# Mutating a minibinder against TrmB

The target is the transcriptional regulator TrmB from Nitrosopumilus.

Target sequence, possibly a single domain: MTSVGVQETIGSEYDSISNSIKLILKKFGTTENEFKVYRHLIKNGPQHANKVGKELKIYRTETYRLLKSLQQKGMVNIIFDKPSKFAAIDYAKALDHLINTQISRLNELRLVRDSLLK

Starting minibinder: MSEELRNLFEAIILTMALAAHEMNRRGSEEARRRFEYYASILREYATPEELREAAREVKKVFPGISERDLLEVARAVGIEDPERVAREIMGE

Co-folded model of the target and the binder:
Amino acid sequence: MTSVGVQETIGSEYDSISNSIKLILKKFGTTENEFKVYRHLIKNGPQHANKVGKELKIYRTETYRLLKSLQQKGMVNIIFDKPSKFAAIDYAKALDHLINTQISRLNELRLVRDSLLK
Amino acid sequence: MSEELRNLFEAIILTMALAAHEMNRRGSEEARRRFEYYASILREYATPEELREAAREVKKVFPGISERDLLEVARAVGIEDPERVAREIMGE
């Protein structure tokens, strides 16, 4: 696995789809600053939190908060190193993760729909 | 349809369109499997009306979506007259 492979899979169409991905991710609760960090990691590959904060001009504590939030949302992984690096999960896999956390909603919707059709 | 349900179907349709694009450009087996998996979910859980509503929202957030990719999604989810539906969404 190379860190560049994630960018290559989507990178050639990155600018044309970037805003579209942002809008969908915001509907799932991704904030503007979270997406800014996520897009930065997509473009630049894995980075230490300190470098992310410096390059985006975001304070250190806020940078760690954003990265942890992205990790909890399945949009970023930790690469265990000294110090650890944060790597973006590519757009397609990130959407997969977000969708799958909502899979129980599909079962709920089926039950409602079945009830309406009777 | 709830906003949460609409957001979920929109995300699935966008993911399918991205997979269709990758299938057509690269012949990706992984993209094909993801496309088919999500198609089966929409066929089981979404009504035609819900699919049309969600697809219109996808067109708004992804104006660059191709009619070809949208048509592939429409065919895969089993919507009636998918060519007409794709053209109507592309026109609006």
């Amino acid at each position: 696995m190379t860190s560049v492979g994630v960018q290559e899979t989507i990178g050639s169409e990155y600018d044309s789809i970037s805003n579209s991905i942002k809008l969908i991710l915001k509907k799932f609760g991704t904030t503007e600053n979270e997406f800014k960090v996520y897009r930065h990691l997509i473009k630049n590959g894995p980075q230490h939190a300190n470098k992310v904060g410096k390059e985006l001009k975001i304070y250190r504590t806020e940078t760690y908060r954003l990265l942890k939030s992205l990790q909890q949302k399945g949009m970023v992984n930790i690469i265990f190193d000294k110090p650890s690096k944060f790597a973006a999960i590519d757009y397609a896999k990130a959407l997969d993760h977000l969708i799958n956390t909502q899979i129980s909603r599909l079962n709920e919707l089926r039950l409602v729909r079945d009830s309406l059709l009777k | 349809m709830s906003e949460e349900l609409r957001n979920l179907f929109e995300a699935i349709i966008l993911t399918m369109a991205l997979a269709a694009h990758e299938m057509n450009r690269r012949g990706s087996e992984e993209a094909r499997r993801r496309f088919e998996y999500y198609a089966s979910i929409l066929r089981e859980y979404a009504t035609p009306e819900e699919l049309r509503e969600a697809a219109r929202e996808v067109k708004k957030v992804f104006p660059g979506i191709s009619e070809r990719d949208l048509l592939e999604v429409a065919r895969a989810v089993g919507i009636e007259d998918p060519e007409r539906v794709a053209r109507e969404i592309m026109g609006e």

All structures and binding outcomes here are computed predictions rather than measurements.

## Step 1: Tyr38Leu

Problem: What does Tyr38Leu do in the binder's second helix?

Solution: The mutation is predicted to impair binding. Tyrosine hydrogen-bonds to target Asp96 and rests against both it and Ile99, whereas leucine only grazes them. The lost hydroxyl and shorter reach probably both matter. The starting design remains the incumbent, the best so far.

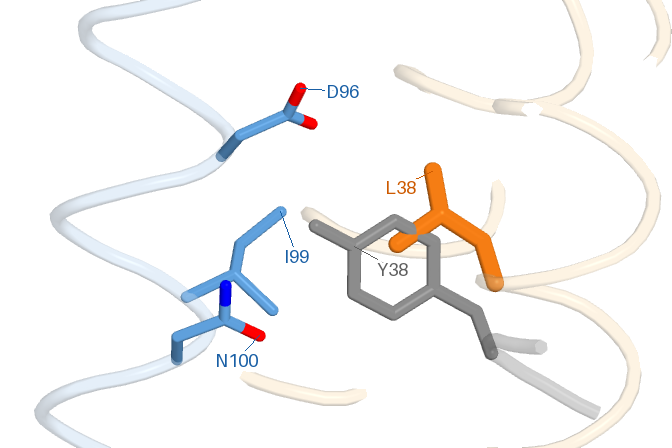
Tyr38Leu near target Asp96 and Ile99, with the old side chain gray, the new one orange and target residues blue. Dashes in these pictures mark polar contacts in a single prediction; some don't hold up in repeat predictions, and the text doesn't count them.

## Step 2: Leu18Tyr

Problem: How does Leu18Tyr fare in the binder's first helix?

Solution: Predicted binding is about the same, so the incumbent stays. Tyrosine keeps leucine's contact with target Ile17 and also reaches Tyr91 and Ala92. Touching more of the target brings no clear benefit here.

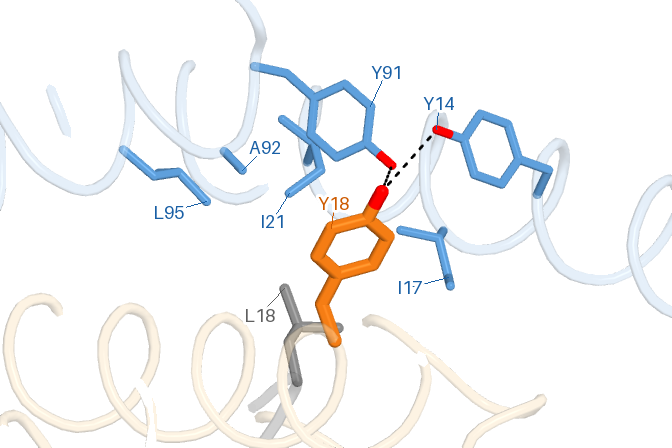
Leu18Tyr beside target Ile17, Tyr91 and Ala92.

## Step 3: Arg34Tyr + Ile41Val

Problem: What follows from Arg34Tyr + Ile41Val, both in the second helix?

Solution: The modelled interaction gets much weaker. In the incumbent, binder Arg34 forms a salt bridge with target Asp96, and binder Ile41 brushes target Ile103. The variant cannot be placed reliably on the target, so its contacts are unknown and neither mutation can be singled out.

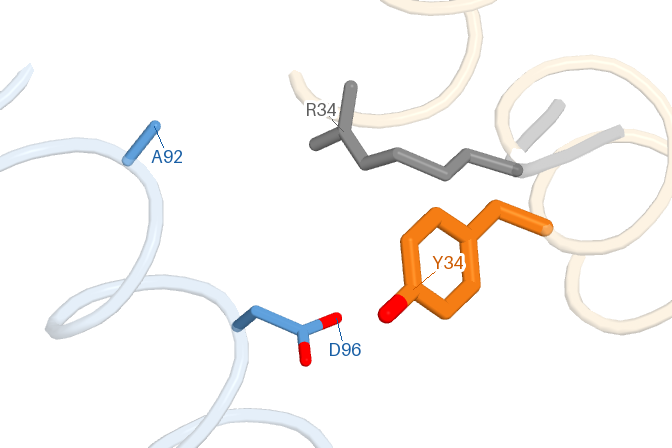
Arg34Tyr with target Ala92 and Asp96.

## Step 4: Glu10Lys

Problem: What happens when Glu10Lys reverses a charge on the first helix?

Solution: The reversal is predicted to impair binding. Glutamate pairs with target Lys27, while lysine loses that salt bridge and only skims target Ile24, plausibly because like charges repel. New contacts elsewhere, binder Tyr37 with target Ile103 and binder Glu50 with target Arg113, do not appear to compensate.

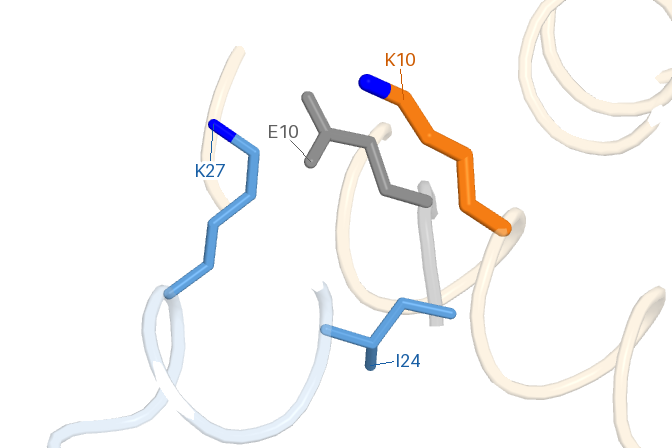
Glu10Lys near target Ile24 and Lys27.

## Step 5: Arg34Trp

Problem: How does the second helix respond to Arg34Trp?

Solution: The modelled interaction gets weaker. Tryptophan lies against target Ala92 but gives up the salt bridge to target Asp96, and binder Tyr38 stops packing against that aspartate too. A nonpolar contact seems a poor trade for the charge pair.

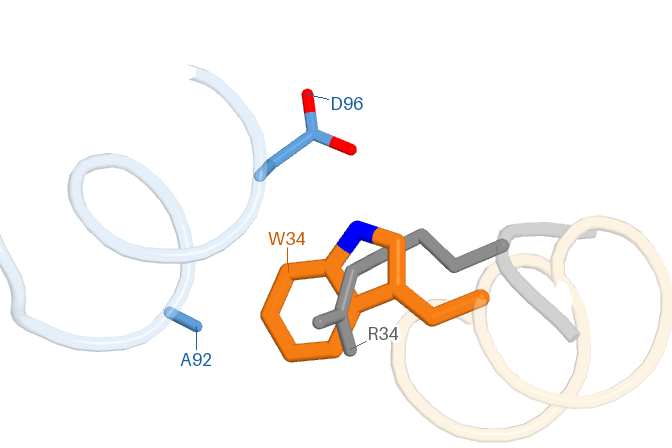
Arg34Trp beside target Ala92 and Asp96.

## Step 6: Glu4Asp + Asn7Trp

Problem: What does Glu4Asp + Asn7Trp do near the start of the first helix?

Solution: Together they are predicted to impair binding. The shorter aspartate loses glutamate's salt bridge to target Arg105. Tryptophan keeps asparagine's contact with target Lys27 and adds Phe28 and Gln102, but binder Glu10 no longer bridges to that lysine. The lost charge pairs may outweigh the added packing, though the mutations' effects cannot be separated.

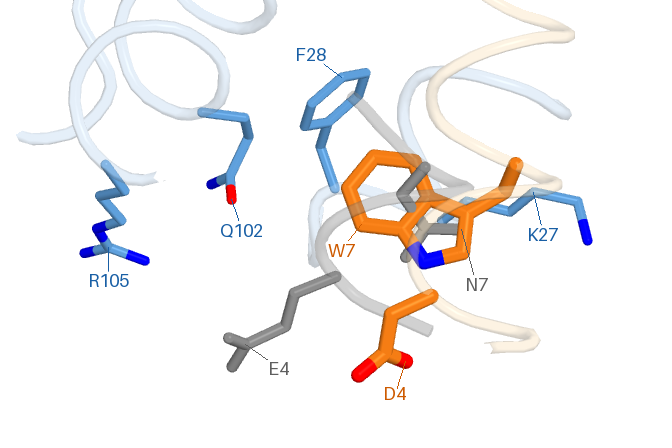
Glu4Asp + Asn7Trp with target Lys27, Phe28, Gln102 and Arg105.

## Step 7: Ala11Met + Phe62Met

Problem: What comes of Ala11Met + Phe62Met, in the first helix and a loop respectively?

Solution: The modelled interaction weakens. Binder Met11 extends alanine's contacts with target Phe28 and Ile99 to Leu95 and Leu98. Binder Met62 touches target Ile17 and Ser20, as phenylalanine does. Although binder Val61 loses target Ile24, the contacts do not clearly explain the result.

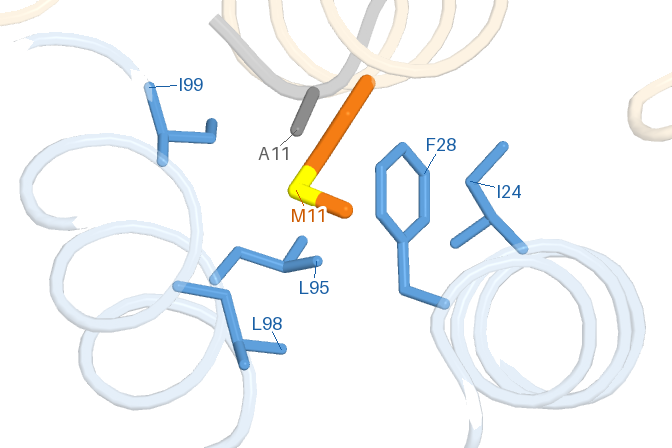
Ala11Met among target Phe28, Leu95, Leu98 and Ile99.

## Step 8: Arg25Ser + Arg34Ile

Problem: What if Arg25Ser + Arg34Ile replaces an arginine in each of the first two helices?

Solution: This pair is predicted to impair binding severely. In the incumbent, binder Arg25 only grazes target Glu13, while binder Arg34 bridges to target Asp96. Losing the bridge is a plausible cause, but the variant yields no dependable bound arrangement to inspect.

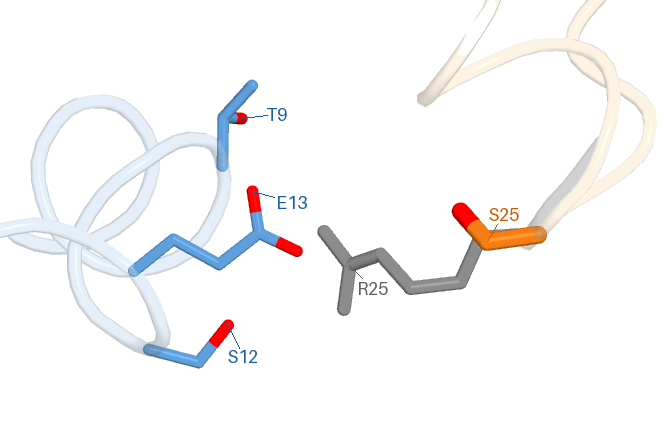
Arg25Ser near target Thr9, Ser12 and Glu13, with the variant overlaid on the incumbent's pose.

## Step 9: Arg34Val

Problem: How does Arg34Val, a small branched side chain in the second helix, compare with the incumbent?

Solution: With valine, the modelled interaction gets weaker. The bridge to target Asp96 disappears, and valine finds no lasting contact. Since bulky tryptophan and small valine both fall short, arginine's charge probably counts for more than size alone.

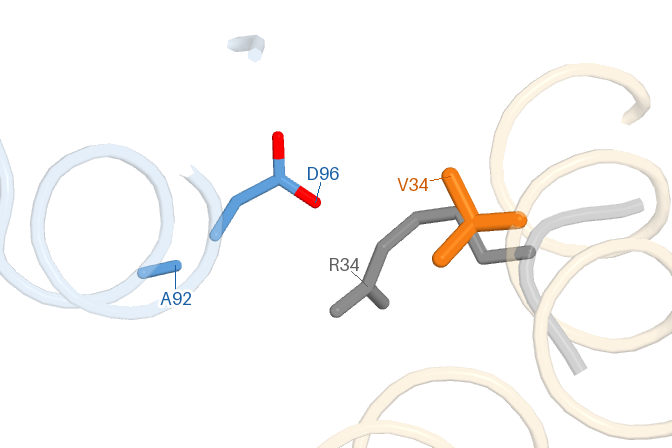
Arg34Val near target Ala92 and Asp96.

## Step 10: Leu5Ala + Arg25Ser

Problem: What is the effect of Leu5Ala + Arg25Ser, at opposite ends of the first helix?

Solution: Predicted binding hardly changes, and the incumbent stays. Neither leucine nor alanine at binder position 5 holds a steady contact, and serine loses only a glancing touch on target Glu13. This tolerance points toward Arg34Ile as the likelier cause in step 8. Binder Val61 also loses target Ile24, suggesting that this contact is dispensable.

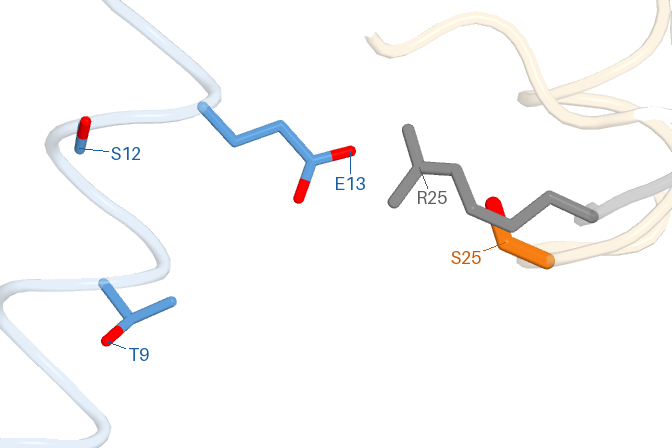
Arg25Ser beside target Thr9, Ser12 and Glu13.

## Step 11: Ile12Ser + Ile41Val

Problem: What happens when Ile12Ser + Ile41Val shortens side chains on the first and second helices?

Solution: The combination is predicted to impair binding. Binder Ile12 packs against target Ile99, which serine scarcely reaches, and binder Leu8 loses target Gln102. Valine at position 41 sits more firmly on target Ile103 than isoleucine does. Lost hydrophobic packing at position 12 is a reasonable explanation, but it is not tested alone.

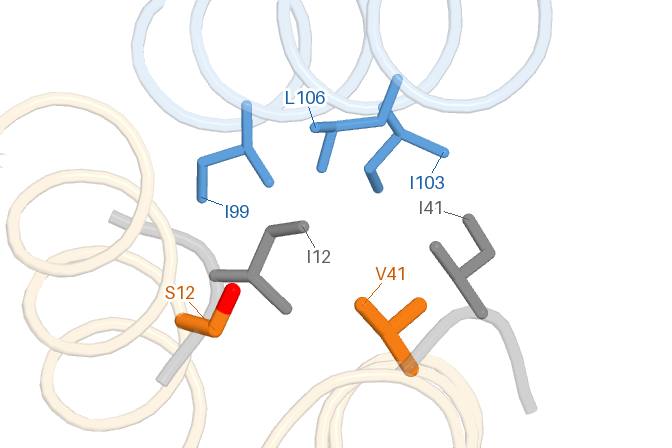
Ile12Ser + Ile41Val with target Ile99, Ile103 and Leu106.

## Step 12: Leu14Phe

Problem: What does Leu14Phe do in the middle of the first helix?

Solution: The mutation is predicted to improve binding, and this variant becomes the incumbent. Leucine only brushes target Ile24, whereas phenylalanine settles against Ser20, Ile21, Ile24 and Leu95. The ring probably fills a mostly hydrophobic space between target helices. Target Lys27 also gains packing from binder Glu10 and a salt bridge from binder Glu57.

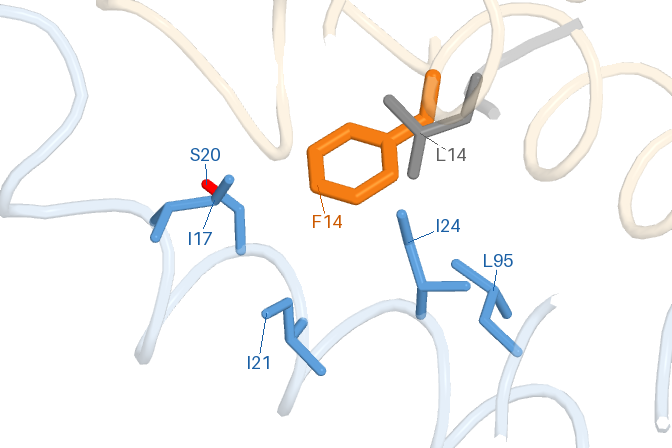
Leu14Phe among target Ser20, Ile21, Ile24 and Leu95.

## Step 13: Phe14Trp

Problem: What if Phe14Trp enlarges that ring?

Solution: The modelled interaction is about as strong as before, so binder Phe14 stays. Tryptophan keeps the ring's contacts, adds target Ile17 and Tyr91, and hydrogen-bonds to target Ser20. Losses elsewhere may offset this: binder Glu4 with target Arg105, binder Asn7 with target Phe28, and binder Val61's backbone hydrogen bond with target Ser20.

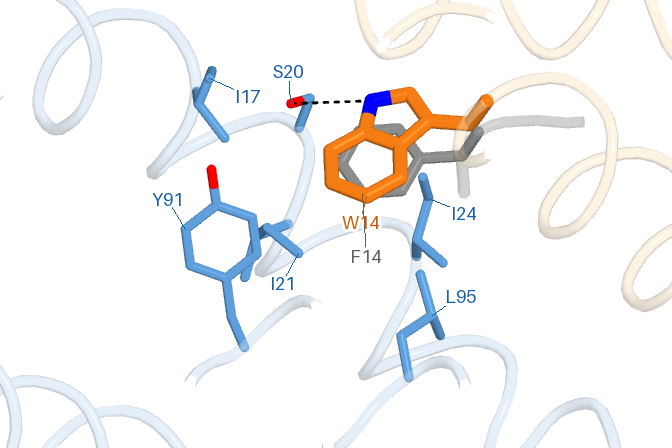
Phe14Trp with target Ile17, Ser20, Ile21, Ile24, Tyr91 and Leu95.

## Step 14: Phe14Ile

Problem: How does Phe14Ile fare at the same site?

Solution: Isoleucine is predicted to impair binding. Of the ring's target partners it retains only Ile24, and binder Glu10 loses its packing against target Lys27. Leucine and isoleucine both trail phenylalanine while tryptophan matches it, so the site seems to reward aromatic size and reach.

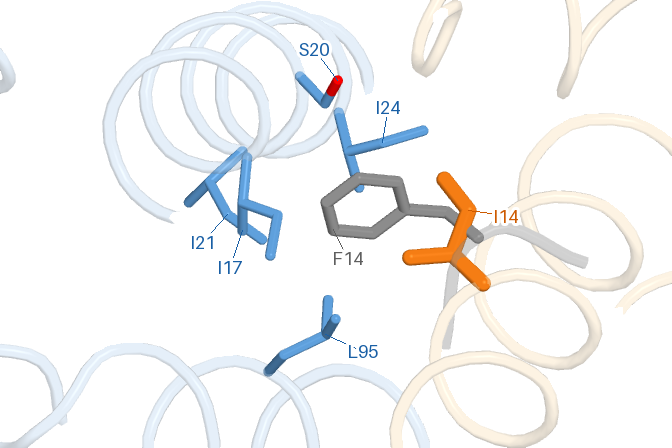
Phe14Ile near target Ser20, Ile21, Ile24 and Leu95.

## Step 15: Ala11Leu + Val61Ile

Problem: What results from Ala11Leu + Val61Ile, in the first and third helices?

Solution: The modelled interaction gets stronger, and both mutations join Phe14 in the incumbent. Binder Leu11 keeps alanine's contacts with target Phe28 and Ile99 and adds Ile24 and Leu98. Binder Ile61 retains the backbone hydrogen bond to target Ser20 and the contact with Leu23, while its other packing shifts from target Ile24 to Ser20 and Lys27. Target Ile99 gains binder Thr15 and loses binder Leu8.

Fuller hydrophobic packing probably helps, though neither mutation earns the credit alone. Methionine also enlarges position 11 in step 7, so the contrast may reflect side-chain shape or the other differences between those designs.

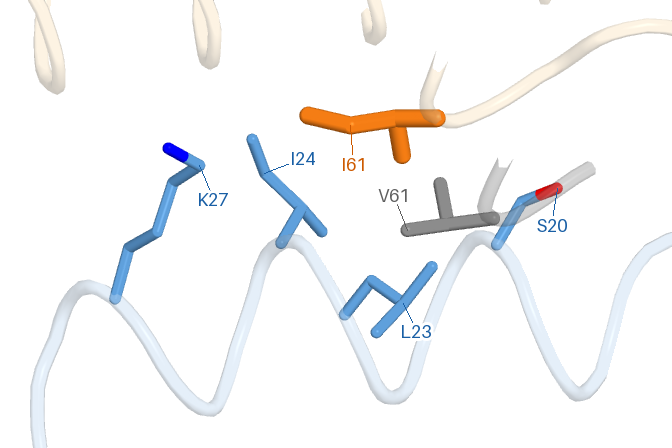
Val61Ile beside target Ser20, Leu23, Ile24 and Lys27.

## Step 16: Asn7Asp

Problem: What happens when Asn7Asp adds a negative charge to the first helix?

Solution: Predicted binding stays roughly level, and the incumbent keeps Asn7. Aspartate preserves the packing against target Lys27 and Phe28 and forms a salt bridge with the lysine. Binder Glu57 loses its own bridge to that residue, so one charge pair seems simply to replace another.

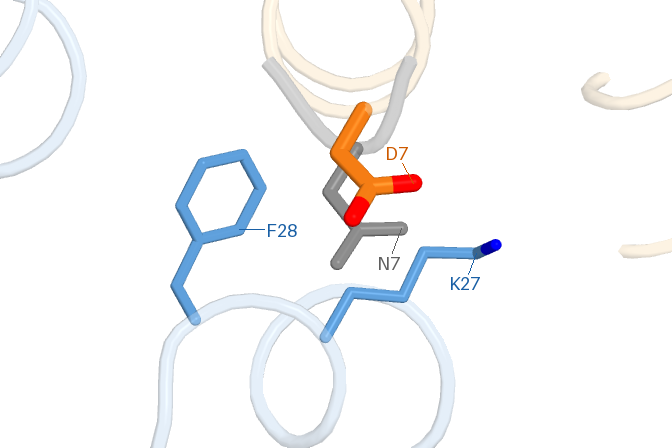
Asn7Asp with target Lys27 and Phe28.

## Step 17: Asn7Gly + Thr15Asn

Problem: How does Asn7Gly + Thr15Asn fare in the first helix?

Solution: The modelled interaction becomes far weaker, leaving the incumbent in place. Glycine loses target Lys27 and only skims Phe28, while asparagine at position 15 keeps threonine's contact with target Ile99. Binder Leu11 loses target Ile24, and salt bridges vanish between binder Arg34 and target Asp96 and between binder Glu57 and target Lys27. Glycine may loosen the helix, or asparagine may suit its nonpolar neighbor poorly, and this pair cannot distinguish the two.

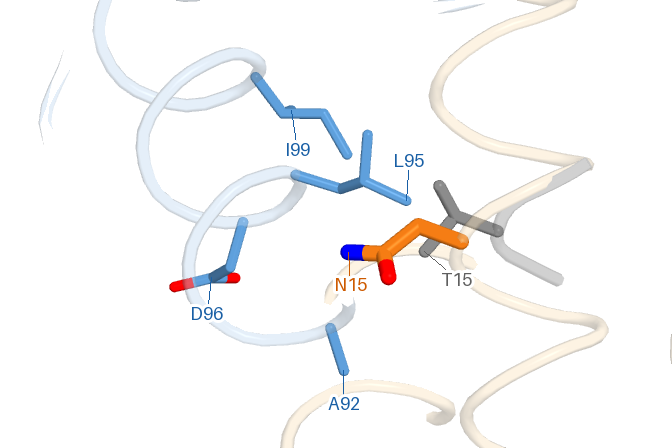
Thr15Asn near target Ala92, Leu95, Asp96 and Ile99.

## The final design

The best design carries Ala11Leu + Leu14Phe + Val61Ile. It is predicted to bind far better than the starting design, and its interface is modelled with confidence.

Final sequence: MSEELRNLFELIIFTMALAAHEMNRRGSEEARRRFEYYASILREYATPEELREAAREVKKIFPGISERDLLEVARAVGIEDPERVAREIMGE

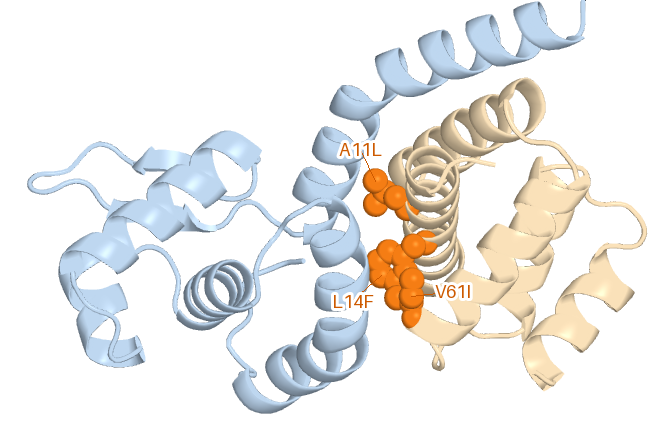
The whole final complex, with the target pale blue, the binder pale orange and side chains that differ from the start as orange spheres.

## What TrmB wants from a binder

The predictions favor a well-filled hydrophobic center. Binder position 14 does best with an aromatic ring against target Ser20, Ile21, Ile24 and Leu95, and phenylalanine is enough. Binder Leu11 and Ile61 are favored as a pair, with Ile12 alongside covering target Ile99.

Around that center, they favor matched polar partners: binder Arg34 and Tyr38 for target Asp96, and an acidic residue at binder position 10 for target Lys27. In the final model, binder Glu44 and Tyr45 also engage target Arg110, though no step tests them.

The changes to avoid are uncharged replacements for binder Arg34, leucine at 38, lysine at 10 and smaller aliphatic side chains at 14. Ile12Ser, Phe62Met, Glu4Asp + Asn7Trp and especially Asn7Gly + Thr15Asn also warrant caution, on the evidence of paired mutations only. Extra contacts do not reliably improve predicted binding, particularly when they come at the cost of an existing salt bridge or hydrogen bond.